The target is UPF0102 protein SAMN05444285_12210, from Bacteroidota.

Target sequence: MVSTRELGDIAEGLAQDYLRKLGYEIKATNWYHGHLELDIVAQDGNELVIVEVKARSGLRYEHPSEAVTNSKIKRIVEAADAYIIEHESELDTRFDVITVIFFQQGHELEHFKDAFYPTM

Starting nanobody, numbered sequentially along its chain: QVQLQESGGGLVQAGDSLRLSCAASGRTFSVKDMGWFRQAPGKEREFVAGIRFSDGETHYADFVKGRFTISRDNVKNTVYLQMNSLKPEDTAVYYCAAQNFKGSLEHELFFPYWGQGTQVTVSS

Predicted complex (target, then binder):
């Protein structure tokens, strides 16, 4: 039986592979600054991309926009701010979500660009 | 760290003008966007105006309707909010906010740095 932690680690690996196939450059993974954490920091052309990776088993279906609370968004933004300061990044920043749903065999990966911005 | 200090609030009459200032200090080389938000008693904080430091692009809340103008001084790392034709419903604490990335200028969750606020009171 694969633990929740192991599923998360596998999902992060799958997300990194997916992003590399899209031509993104991976800048950091599991980046920590004090209590702040970023799953993946990547670059897509002239954009710095902060990617939150969510893993789950295939027994549930969940809309990605409902999966990231305002509290989590605030923490991710604080972590991104720390990263930008430490690395002196001048790129435009984008926040994405990647979901990975695991089944008995295989997985489904979905990438949601600009997942934190409400549409107007 | 970026520190923000607002000034220029006060008590005025409907129809009057005020100019708010917000000076940024500390590690300001990373600041990309600044803006103004406000919070009236018993209400949630709401966006007023934002400005992008790189090109001067500005965004305004619909209720502003040309009455307020945001501007900047890159040398002093300062933004201004010129508020004209003030109405009693503009009464609020006005907060300056800043962020290190070029993103949405309007959503308070994306602003990690905040001033302590300055009170604007508009009497009829």
């Amino acid at each position: 039986m694969v633990s929740t932690r192991e599923l998360g680690d596998i999902a992060e690996g799958l997300a990194q592979d997916y992003l590399r196939k899209l031509g993104y450059e991976i800048k950091a993974t599991n980046w920590y600054h004090g209590h702040l954490e970023l799953d993946i920091v990547a670059q897509d052309g002239n954009e710095l991309v902060i990617v939150e990776v969510k893993a789950r088993s295939g027994l549930r279906y969940e809309h990605p926009s409902e999966a990231v609370t305002n509290s989590k968004i605030k923490r991710i933004v604080e972590a991104a701010d720390a990263y930008i300061i430490e690395h002196e990044s001048e790129l435009d920043t984008r926040f994405d979500v990647i979901t990975v749903i695991f089944f008995q065999q295989g997985h489904e990966l979905e990438h949601f660009k600009d997942a934190f911005y409400p549409t107007m | 760290q970026v520190q923000l200090q607002e000034s220029g609030g006060g008590l005025v009459q409907a129809g009057d003008s005020l100019r708010l200032s917000c000076a940024a200090s500390g590690r300001t080389f990373s600041v990309k966007d600044m803006g103004w938000f406000r919070q009236a008693p018993g209400k949630e904080r709401e966006f007023v105006a934002g400005i992008r430091f790189s090109d001067g692009e500005t965004h305004y809340a619909d209720f502003v309707k040309g009455r307020f103008t945001i501007s900047r001084d890159n040398v002093k790392n300062t933004v201004y909010l010129q508020m004209n034709s003030l109405k009693p419903e503009d009464t609020a604490v006005y907060y300056c906010a800043a962020q290190n990335f070029k993103g949405s200028l309007e959503h308070e969750l994306f602003f990690p740095y905040w001033g302590q606020g300055t009170q604007v009171t508009v009497s009829s």

None of these binders has been made or tested, so all structures and outcomes are computed predictions.

## Mutant 1

What do Leu109Gly and Tyr113His do in the binder's CDR3 loop?

Prediction: The mutant ranks worse than the starting design. Leu109 packed against target Asn70 and Ile73, while Tyr113 hydrogen-bonded to target Asp81. Glycine has no side chain to pack, but the model cannot place this mutant reliably.

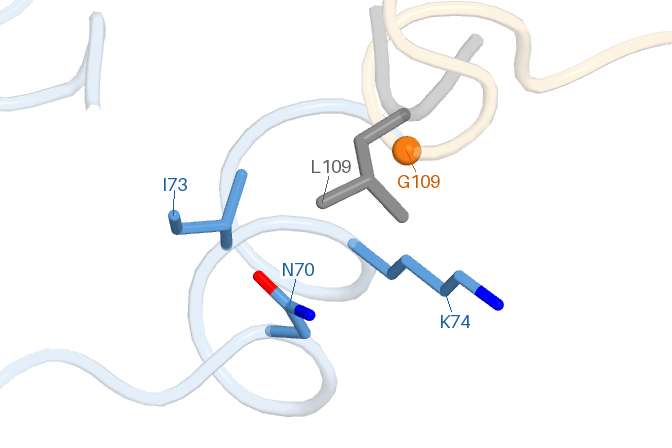
Leu109Gly near target Asn70, Ile73 and Lys74, with the old side chain gray, the new orange and target residues blue. Each close-up shows one of several predicted models, with close polar atoms joined by dashes; the discussion ignores those that don't recur across predictions.

## Mutant 2

What about larger residues, Leu109Phe and Tyr113Trp?

Prediction: Binding is predicted to suffer. Either ring might crowd its site, beside target Ile73 or Asp81, though the binding geometry is too uncertain to tell.

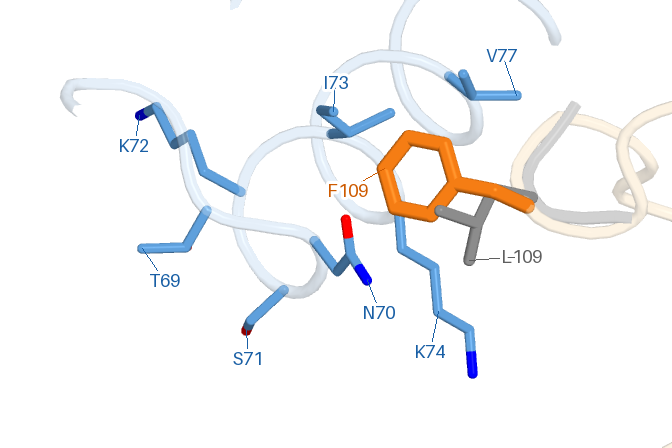
Leu109Phe near target Asn70 and Ile73, overlaid on the earlier pose.

## Mutant 3

How does Lys32Tyr in CDR1 fare with Lys102Asn in CDR3?

Prediction: This mutant is less likely to bind, by the model. Lys32 formed a salt bridge with target Glu90, and Lys102 lay against target Asp92. Removing positive charges beside this acidic loop may explain why no dependable pose emerges.

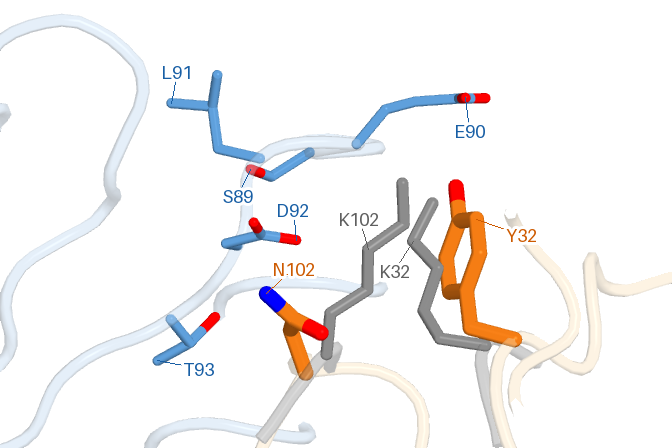
Lys32Tyr and Lys102Asn near target Glu90 and Asp92, overlaid on the earlier pose.

## Mutant 4

What happens with Lys32Ala and Asn100Val?

Prediction: The pair ranks worse. Alanine cannot form the salt bridge to target Glu90, nor valine the side-chain hydrogen bond from Asn100 to target Asp81. Either loss could matter, and the binder's placement is uncertain.

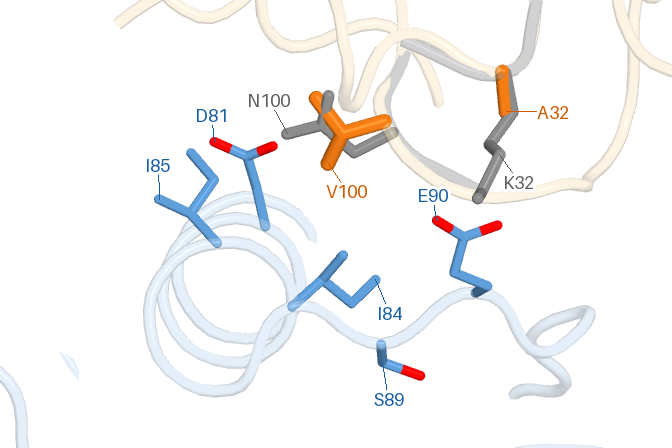
Lys32Ala and Asn100Val near target Asp81 and Glu90, overlaid on the earlier pose.

## Mutant 5

What does Tyr113His do alone?

Prediction: It ranks about the same and is not kept. Like tyrosine, histidine packs against target Asp81 and hydrogen-bonds to it. This points to Leu109Gly as the likelier problem in mutant 1.

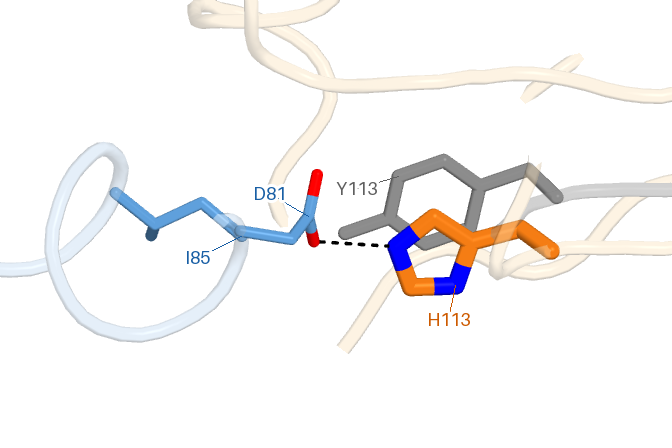
Tyr113His near target Asp81 and Ile85.

## Mutant 6

How do Phe101Asp and Lys102Leu affect CDR3?

Prediction: They are predicted to impair binding. Phe101 rested on a largely nonpolar patch of target Val77, Ile84, Thr93 and Phe95, where burying a charge is probably costly. Leucine also removes the positive charge near target Asp92. The new contacts are unresolved.

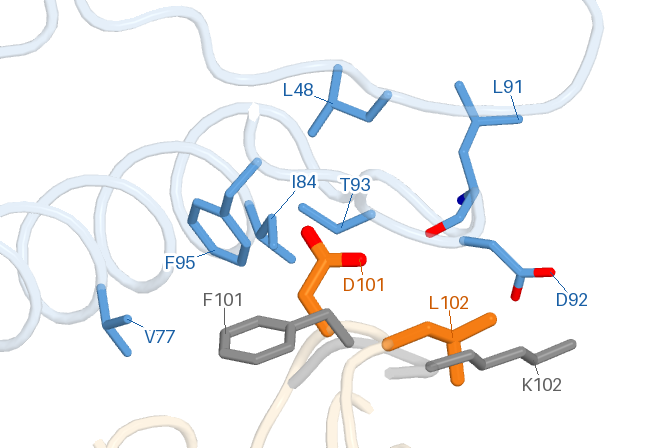
Phe101Asp and Lys102Leu near target Ile84, Asp92 and Phe95, overlaid on the earlier pose.

## Mutant 7

What if Phe101Asp comes with Pro112Lys?

Prediction: The ranking drops. Pro112 packed against target Asp81, which lysine could in principle attract, yet the mutant finds no convincing fit. Losing the Phe101 ring or proline's rigidity could be responsible.

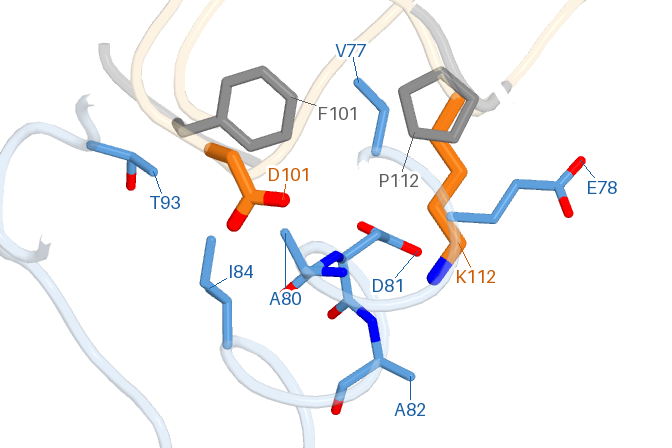
Phe101Asp and Pro112Lys near target Val77, Asp81 and Ile84, overlaid on the earlier pose.

## Mutant 8

What does Asn100Arg do in CDR3?

Prediction: It is predicted to improve binding, making this the best design so far. The hydrogen bond to target Asp81 becomes a salt bridge, and the longer side chain packs against target Ile84 and Ile85. Arginine seems to suit a helix face offering both charge and nonpolar surface.

Elsewhere, binder Lys32 gains a salt bridge to target Asp92 and binder Phe101 reaches target Ala80, while binder Ser104 loses a backbone hydrogen bond to target Tyr117.

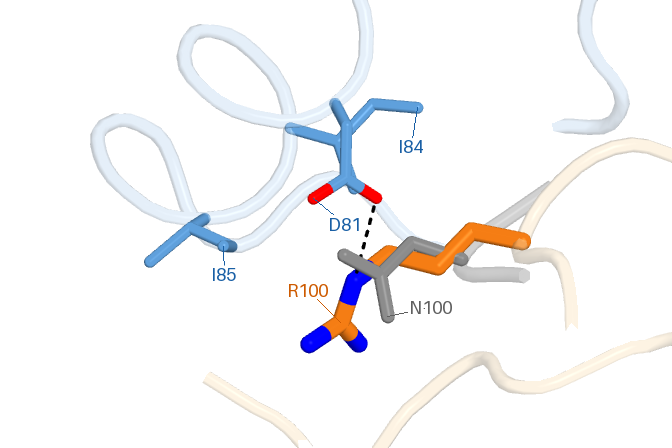
Asn100Arg near target Asp81, Ile84 and Ile85.

## Mutant 9

With Arg100 in place, how do Ser30Pro in CDR1 and Phe101Tyr fare?

Prediction: They rank far worse than the best design so far. Ser30 only grazed the target, but proline could distort its loop. Tyrosine brings a hydroxyl to Phe101's nonpolar site. Without a trustworthy pose, both explanations remain tentative.

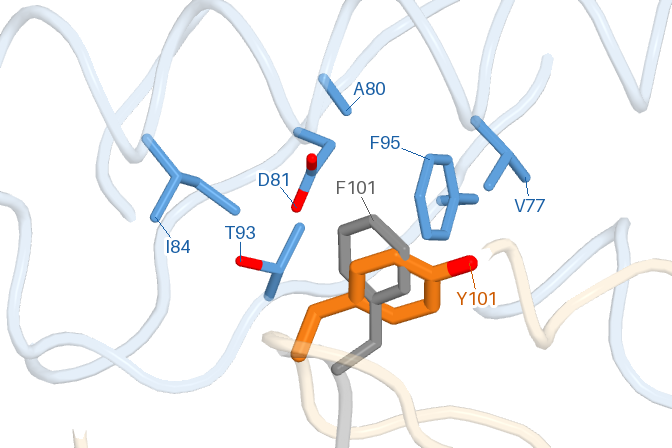
Phe101Tyr near target Val77, Ala80, Ile84 and Phe95.

## Mutant 10

And Phe101Tyr with Phe110Val in CDR3?

Prediction: Binding is much less likely, by the model, which settles on no clear arrangement. Phe110 covered target Val77, Phe95, Phe116 and Tyr117, and valine has less reach. Tyr101 appears in two large declines, though never alone.

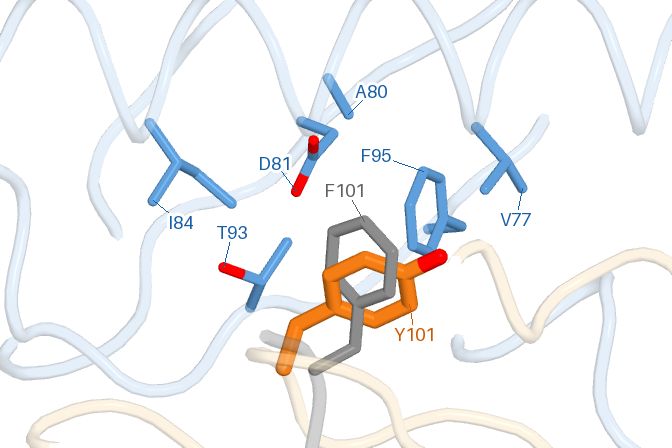
Phe101Tyr near target Val77, Asp81, Thr93 and Phe95.

## Mutant 11

What does Phe29Arg do in CDR1?

Prediction: It ranks worse. Phe29 packed against target Glu88, but arginine makes no lasting target contact, and binder Phe101 loses touch with target Ala80. A nearby opposite charge does not guarantee a salt bridge.

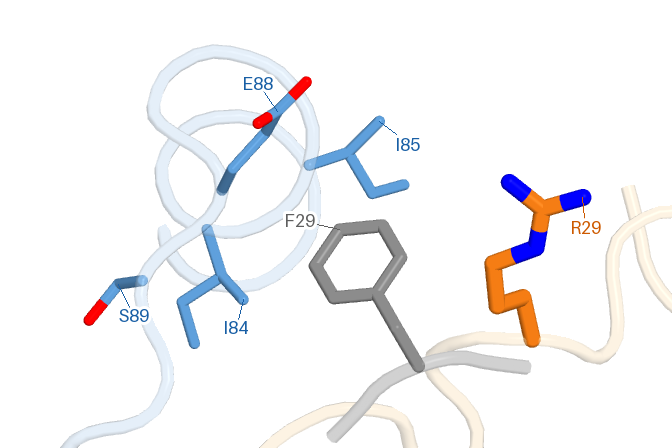
Phe29Arg near target Ile85 and Glu88.

## Mutant 12

How does CDR3 respond to Lys102Asp and Phe110Glu?

Prediction: The pair is predicted to impair binding severely. Lys102 had a salt bridge to target Asp92, which aspartate would likely repel. Glutamate puts a charge where Phe110 met the target's aromatic rings. Both seem unfavorable, though neither can be placed with confidence.

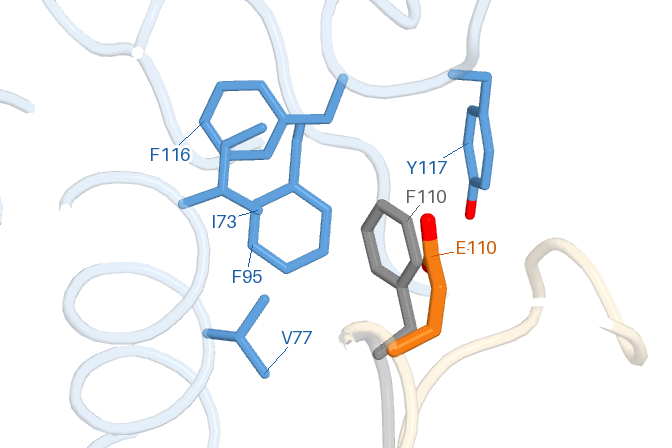
Phe110Glu near target Val77, Phe95, Phe116 and Tyr117, overlaid on the earlier pose.

## Mutant 13

What about Phe101Asn alone?

Prediction: It ranks far worse. A small polar amide replaces the ring that spanned target Val77, Ala80, Ile84 and Phe95, and the pose becomes unreliable. This single substitution suggests that Phe101 anchors the interface through nonpolar packing.

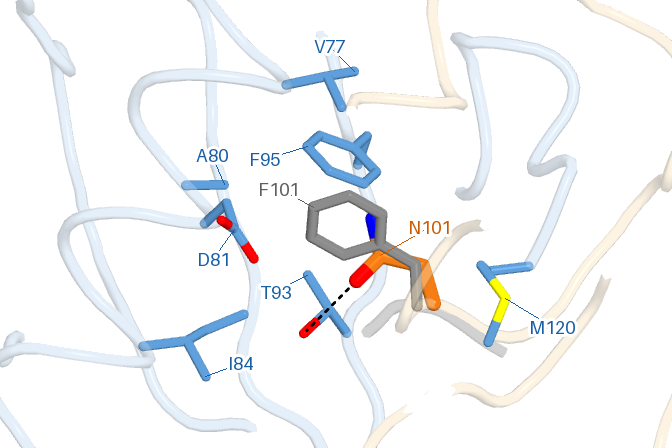
Phe101Asn near target Val77, Ala80, Ile84 and Phe95.

## Mutant 14

How do Phe29Tyr and Phe110Ile compare with the phenylalanines they replace?

Prediction: The mutant is less likely to bind, by the model. Tyr29 merely brushes target Glu88 and Glu90. Ile110 retains target Phe116 and Tyr117 but loses Val77 and Phe95. Reduced packing at either position could account for the decline.

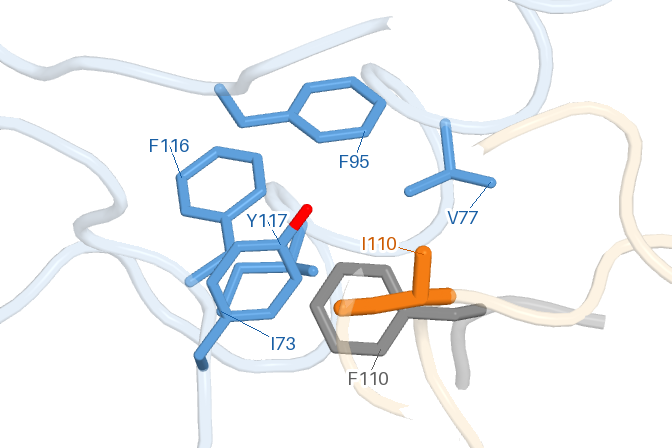
Phe110Ile near target Val77, Phe95, Phe116 and Tyr117.

## Mutant 15

What follows from Phe29Leu and Arg100Gln?

Prediction: The ranking falls sharply. Neutral glutamine cannot keep the salt bridge to target Asp81, and leucine removes the ring beside target Glu88. The pose is uncertain, and their effects cannot be separated.

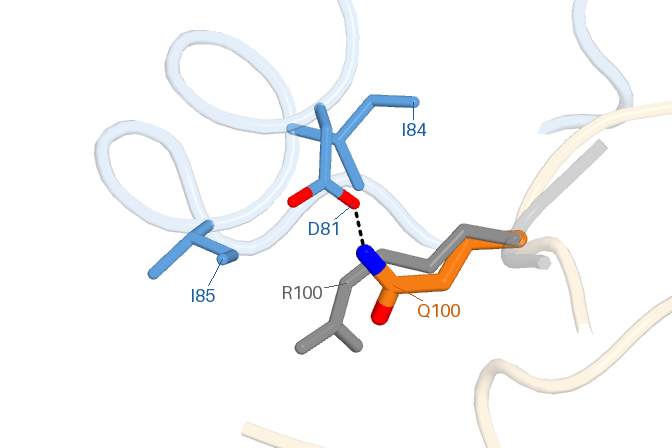
Arg100Gln near target Asp81, Ile84 and Ile85.

## Mutant 16

What do Gly103Arg and Ser104Asn do in CDR3?

Prediction: They are predicted to improve binding greatly, and both join Arg100 in the best design so far. Gly103 hardly reached target Tyr117, whereas Arg103 packs against target Phe95 and forms a salt bridge with target Asp114. Ser104 touched target Tyr117, but Asn104 has no stable target contact.

Binder Phe101 also gains a backbone-to-backbone hydrogen bond with target Thr93, and binder Leu109 and Phe110 reach target Pro118. Arginine offers the more visible explanation, but neither substitution is tried alone.

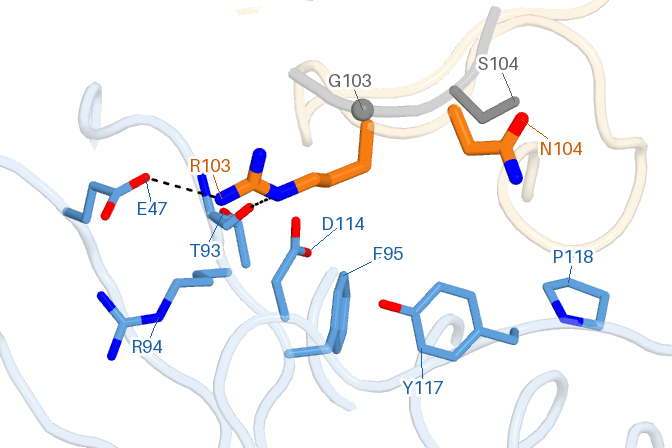
Gly103Arg and Ser104Asn near target Phe95, Asp114 and Tyr117.

## Mutant 17

On that background, how do Lys102Arg and Phe110Met fare?

Prediction: They rank better, and both are kept. Arg102 preserves the packing and salt bridge with target Asp92. Flexible, nonpolar Met110 holds target Phe95 and Phe116 but gives up Val77 and Pro118.

Binder Asn104 and His107 now pack against target Tyr117, while binder Arg103 loses target Phe95 and binder Leu109 loses target Pro118. These trades do not clearly explain the gain.

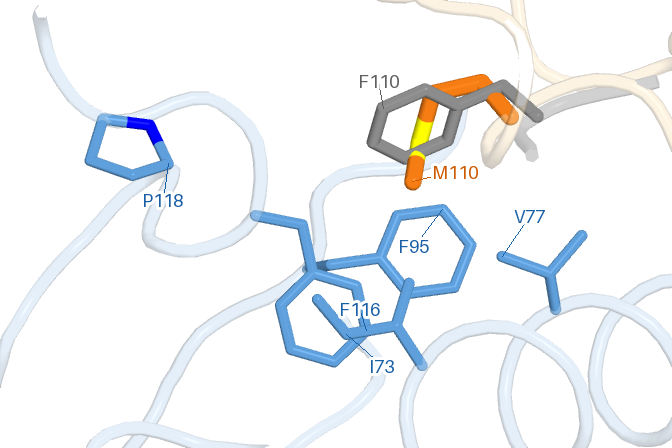
Phe110Met near target Val77, Phe95, Phe116 and Pro118.

## What this target wants

Mutant 17 is the best overall, carrying Asn100Arg, Lys102Arg, Gly103Arg, Ser104Asn and Phe110Met. It ranks far above the start, with a confidently predicted interface.

Final sequence: QVQLQESGGGLVQAGDSLRLSCAASGRTFSVKDMGWFRQAPGKEREFVAGIRFSDGETHYADFVKGRFTISRDNVKNTVYLQMNSLKPEDTAVYYCAAQRFRRNLEHELMFPYWGQGTQVTVSS

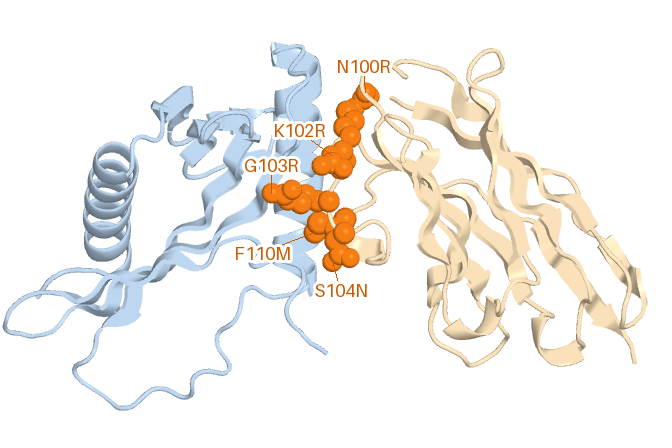
The final complex, with the target pale blue, the binder pale orange and side chains that differ from the start as orange spheres.

The predictions favor a nonpolar core surrounded by positive charges, mostly from CDR3. Binder Phe101 covers the patch around target Val77, Ile84 and Phe95. Beside it, the best design uses Met110 against target Phe95 and Phe116, and Leu109 against target Ile73.

Around that core, binder Arg100 pairs with target Asp81, Lys32 and Arg102 with target Asp92, and Arg103 with target Glu47 and Asp114, despite lying near target Arg94. Phenylalanine is favored at binder position 29, while position 113 accepts tyrosine or histidine as a hydrogen-bond partner for target Asp81.

The predictions argue most directly against a small polar residue at binder position 101 and arginine at 29. Paired substitutions also caution against tyrosine at 101, acidic or branched aliphatic residues at 110, replacing Leu109, and removing positive charge at 32, 100 or 102.